Biochemist: The target is a histidine-containing phosphotransfer protein from Mesangiospermae.

Target sequence: MHRRLASMRKSLLDQGFLDEQFIQLEELQDDSNPNFVEEIAASYYRDSARQMLNIDQALDKYPLDFAKLDNLMHQFRGSSSSIGAKKVKNESTQFQEHCRTGNAEGCRRTYRQLKKEYATLKKKLEAYFQLARQAGPLETASRPK

Starting minibinder: MSEAELELARRRRKVRRMVEEPKGGIPLSPGAKPQVVRQFRRYLKKAEVPPEEAERYVKIVFG

Structure prediction before any mutation:
């Protein structure tokens, strides 16, 4: 079970779902706060749901307010960067590029991909934390360095 | 060298890495910032970082 947790973590990193920021969060976790990273992820899910609702509403307006969309996506990119959500952060960056060029179709296309990548990441992280709960605190905190 | 000294050395290496990363630290979501900062301060205490130095590191990593 502990080897399965390390393999899943490596897979998420290798496939680009996560980056080194997630590992930095895990390095802060200890026995006194054994659910720290999972709690940070839960906060990310709540913030993301609210942020995407605001983006959904802004995308329903005509004509599009690209400055507002850029600002809203900037907040979501910041949240995604803080958890190490590499693919989601990359999509949010592309969305902001489309905002800066006034490319409405690019914004909508990129946002659809971003929501897909976010949903995939959330599912994978929930499975990862479920496995981490079963494996016990040592595996989630034991990293050489 | 004792086990306690080895563990302290490991913790100090992790602190150095977090402070010296080219990205400048751990970016934060608004909802997570107080919790992550509190956990980082706890980690610095375990690494026996003096209080004034700890505050400097918090500023470097979190702005």

Structural biologist: The structures and the direction of every change in binding are computed predictions, with no measurement to confirm them.

Biochemist: What does G25->N do?

Structural biologist: Binder G25 sits in a loop with no stable target contact. By the model, the variant is about as likely to bind as its parent, the best design so far, which stays. Asparagine only grazes target Q21.

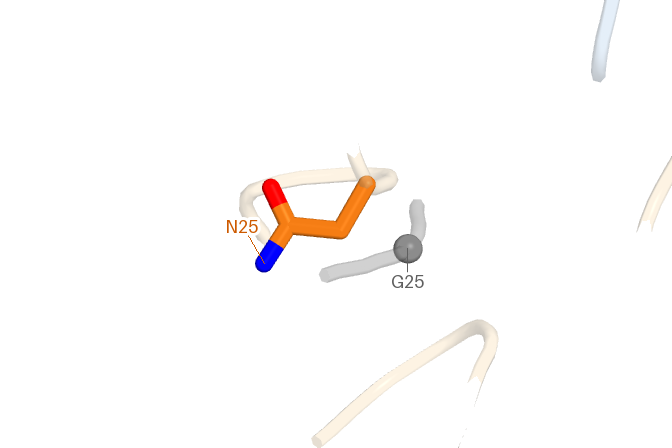
G25->N, with the old side chain gray and the new one orange; target residues are blue in close-ups, but none is near enough here. Here and below, any dashes link polar atoms that lie close in one sampled model; a bond that most other predictions lack is treated as absent in the text.

Biochemist: And R10->T, in the first helix?

Structural biologist: Binder R10 has no lasting partner on the target. The predicted chance of binding hardly moves, and threonine finds no partner either.

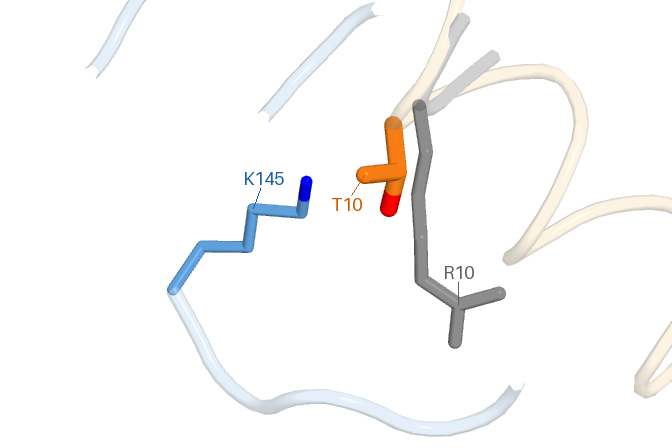
R10->T, shown with target K145.

Biochemist: What about Q39->W?

Structural biologist: Binder Q39, in the second helix, lies against target L28, N33 and F36, hydrogen bonding to D30, N33 and the L28 backbone. The model makes this variant less likely to bind. Its placement is uncertain, but tryptophan probably cannot reproduce glutamine's compact hydrogen-bond network.

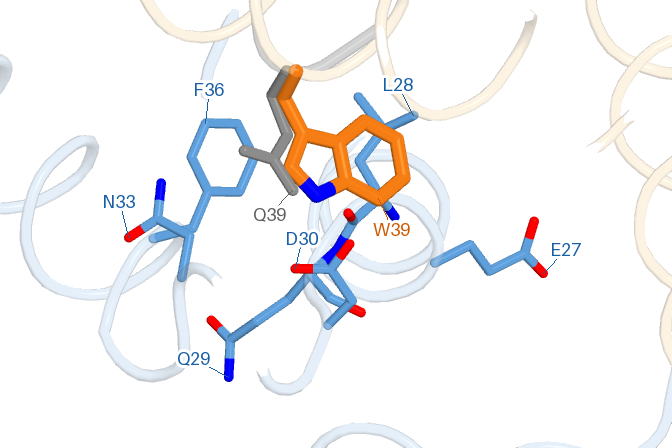
Q39->W laid onto the parent's pose, with target L28, D30, N33 and F36.

Biochemist: How does K46->R fare?

Structural biologist: Binder K46, also in the second helix, forms a salt bridge with target D30. Binding is predicted to be about equally likely. Arginine keeps that bridge, adds one to target D31 and hydrogen bonds to S32, so extra contacts need not bring a gain.

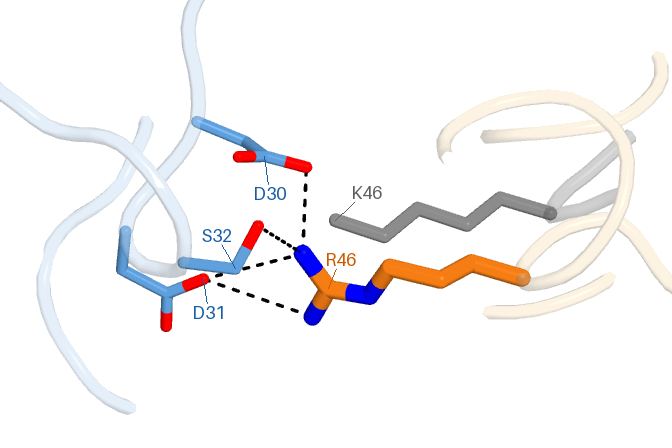
K46->R, with target D30, D31 and S32.

Biochemist: What happens with R10->Q?

Structural biologist: The parent's R10 again has no steady contact to lose. The modelled likelihood of binding holds level, and glutamine doesn't engage the target.

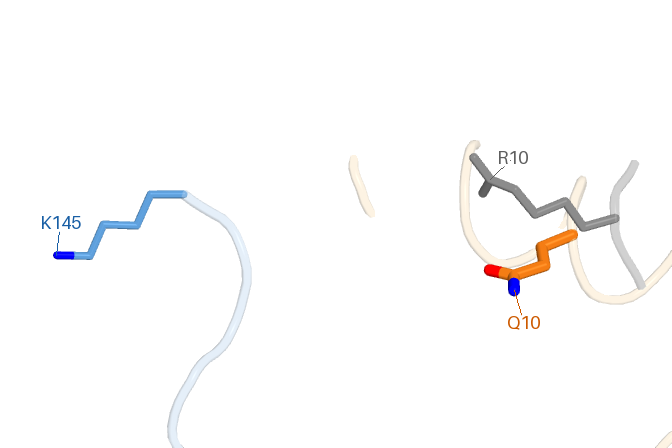
R10->Q, shown with target K145.

Biochemist: And K14->R?

Structural biologist: Binder K14, in the first helix, just brushes target E27. The variant is about as likely to bind, by the model. Arginine hydrogen bonds to the E27 backbone but nears positively charged target R143, and these effects may cancel.

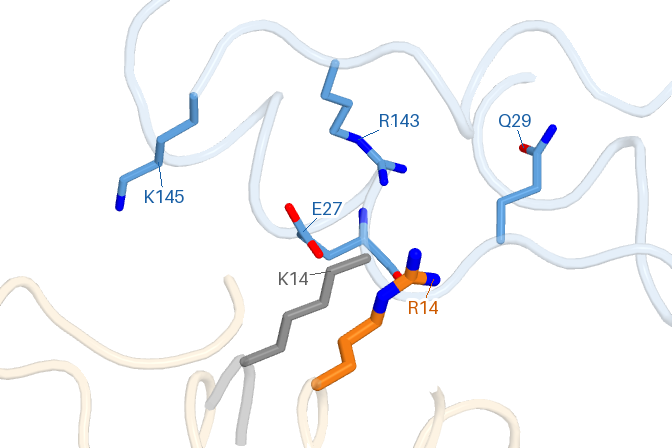
K14->R, with target E27 and R143.

Biochemist: What does Y43->M change?

Structural biologist: Binder Y43, in the second helix, rests against target L28. The model finds this design more likely to bind, and it becomes the parent. Methionine keeps that contact, while binder K23 now meets target E20. A flexible, slimmer side chain may fit the leucine better than a ring does.

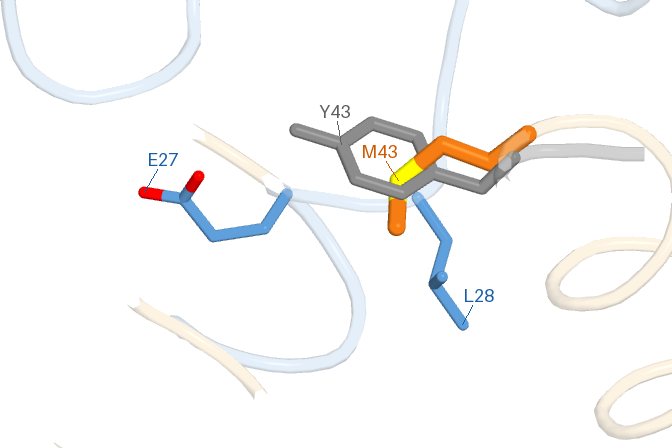
Y43->M, with target E27 and L28.

Biochemist: How about I26->L?

Structural biologist: Binder I26, in the loop, only skims target Q21. The predicted chance of binding is essentially unchanged, so the parent stays. Leucine makes the same faint contact.

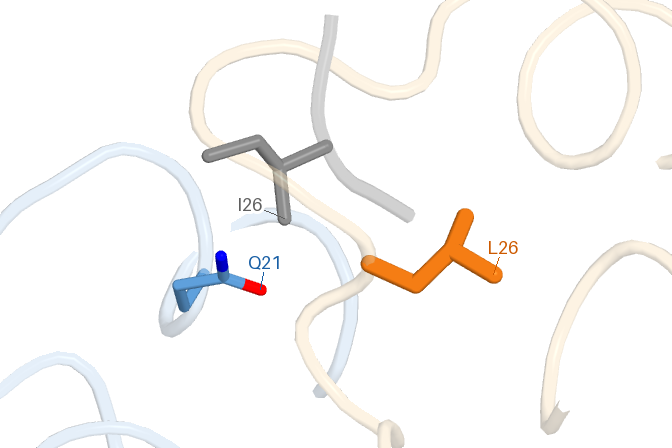
I26->L, with target Q21.

Biochemist: And I26->M?

Structural biologist: This step starts from the same light touch on target Q21. The variant is more likely to bind, by the model, and is carried forward. Methionine settles against target Q24 and L25, plausibly because its unbranched chain reaches farther. Binder S29 gains a backbone hydrogen bond to target S82, while binder K23 leaves target E20 and binder K33 loses a salt bridge to target D47.

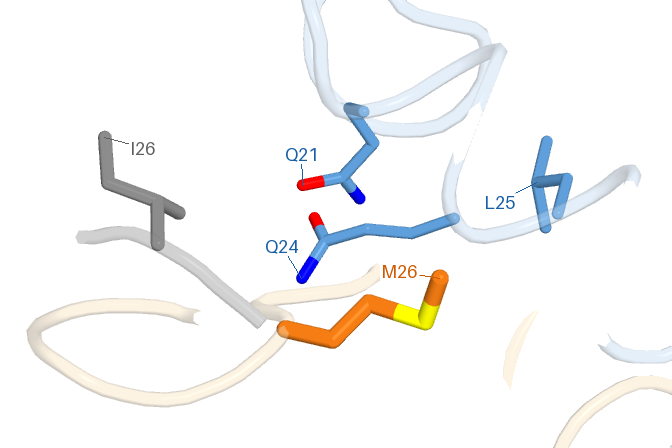
I26->M, with the old binder laid onto the new pose beside target Q21, Q24 and L25.

Biochemist: What comes of M18->F?

Structural biologist: Binder M18, in the first helix, leans on target L28. Binding becomes far less likely in the model. Phenylalanine touches target Q24, L25 and L28, but the binder shifts: its M26 trades target Q24 and L25 for G78, and its K14 loses a hydrogen bond to target E27. Despite new contacts elsewhere, the rigid ring seems to crowd this patch.

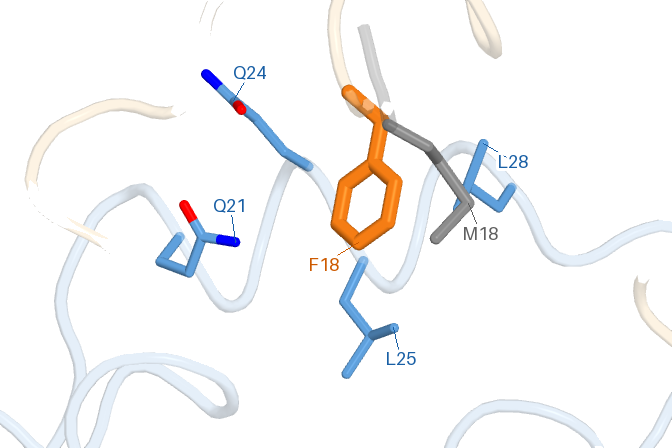
M18->F, with the old binder laid onto the new pose beside target Q24, L25 and L28.

Biochemist: What does K14->R do in this parent?

Structural biologist: Here binder K14 lies against target E27 and hydrogen bonds to its backbone. The variant is predicted to be less likely to bind. Arginine stays against E27 but swaps the backbone bond for a salt bridge. The same edit was neutral earlier, perhaps because lysine then had little to lose.

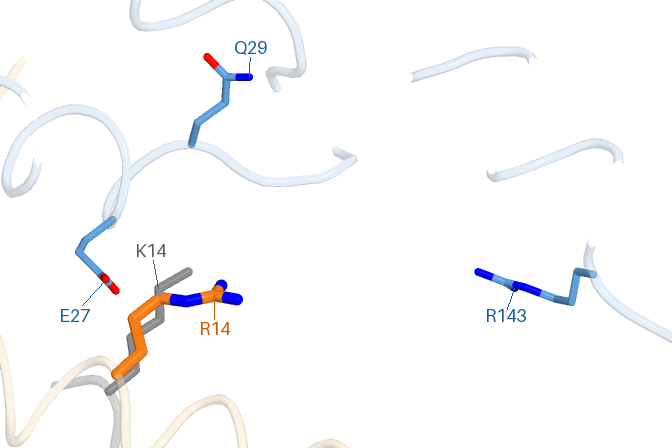
K14->R, with target E27, Q29 and R143.

Biochemist: And R17->E?

Structural biologist: Binder R17, in the first helix, makes a salt bridge with target E27. By the model, reversing the charge makes binding less likely. Glutamate holds no steady contact, and the lost charge pairing is the probable cost.

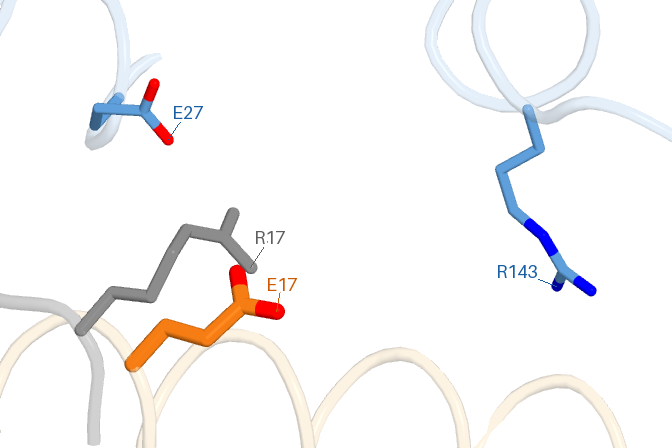
R17->E, with target E27 and R143.

Biochemist: How does V36->M turn out?

Structural biologist: Binder V36, in the second helix, nestles among target L25, F36 and I40. This design is far less likely to bind, the model says. Methionine meets target L25, L28 and I40 in a shifted pose. Binder M26 loses its packing, and binder P27 its backbone hydrogen bond to target Q21. The hydrophobic site probably lacks room for the longer chain.

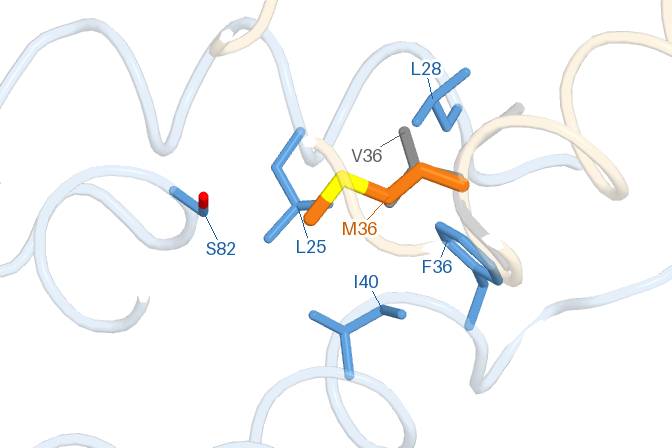
V36->M, with target L25, L28, F36 and I40.

Biochemist: What about S29->L?

Structural biologist: Binder S29, in the loop, hydrogen bonds to target S82 through both backbone and side chain. The modelled likelihood of binding falls sharply. Leucine lies against target I40 instead, the binder moves, and its M26 and P27 again lose those contacts. Serine's small, polar side chain likely helps anchor the loop.

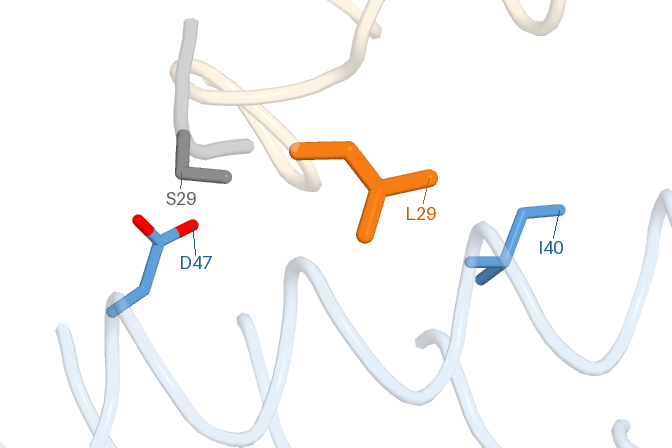
S29->L, with the old binder laid onto the new pose beside target I40 and D47.

Biochemist: And R17->K?

Structural biologist: The parent still has R17 paired with target E27. Binding is about as likely as before, by the model, so the edit isn't kept. Lysine preserves the salt bridge, though binder K14 and M26 lose some packing. Taken with the glutamate result, this suggests that positive charge is what matters.

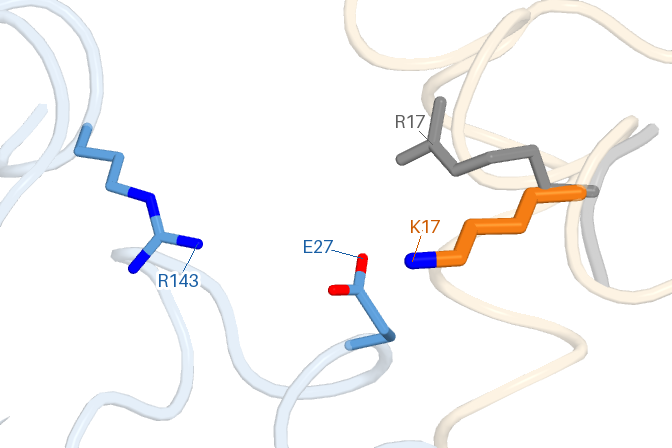
R17->K, with target E27 and R143.

Biochemist: What does P22->N do?

Structural biologist: Binder P22, in the first helix, has no consistent target contact. The model makes this variant far more likely to bind, and it becomes the parent. Asparagine hydrogen bonds to target Q24, as does binder E21, and binder M18 now packs against Q24 too. Binder M26 leaves target Q24 and L25, and binder P27 loses its bond to target Q21. The new polar contacts probably outweigh those losses, and removing proline may also relax the helix.

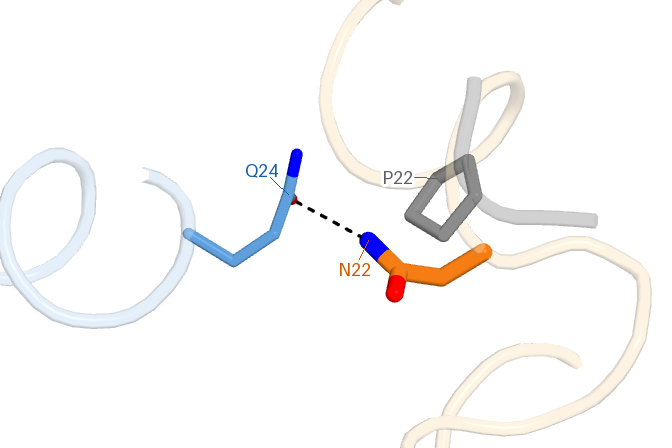
P22->N, with target Q24.

Biochemist: Which design comes out best overall?

Structural biologist: The one carrying Y43->M, I26->M and P22->N. By the model it is far more likely to bind than the start, and its interface is confidently predicted.

Final sequence: MSEAELELARRRRKVRRMVEENKGGMPLSPGAKPQVVRQFRRMLKKAEVPPEEAERYVKIVFG

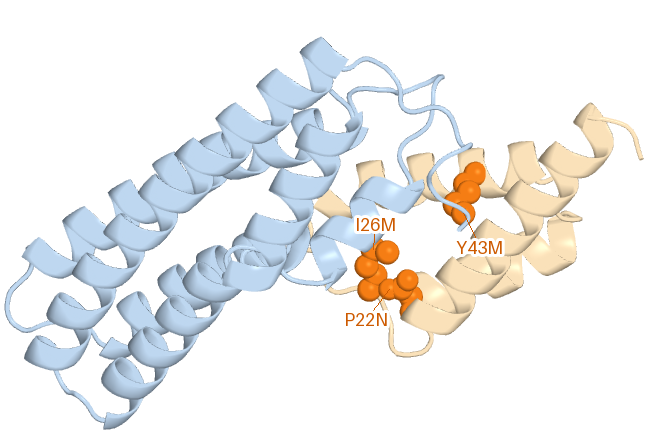
The final complex, with the target pale blue, the binder pale orange and side chains that differ from the start as orange spheres.

Biochemist: So what does this target want from a binder?

Structural biologist: The predictions favor closely sized hydrophobic side chains against target L25, L28, F36 and I40. On the binder, that means compact V36 and flexible M18, with Q35 and F40 packing alongside. Methionine is also preferred at binder positions 26 and 43, although M43 has no steady contact in the final interface.

Around that patch they favor polar partners: binder E21 and N22 for target Q24, binder S29 for target S82, and binder Q39 for target N33 and the L28 backbone. Target E27 suits lysine at binder position 14 and either lysine or arginine at 17, while target D30 accepts either at binder position 46.

They disfavor extra bulk at binder positions 18, 36 and 39, leucine at 29 and negative charge at 17. The substitutions tried at binder positions 10 and 25 make little predicted difference.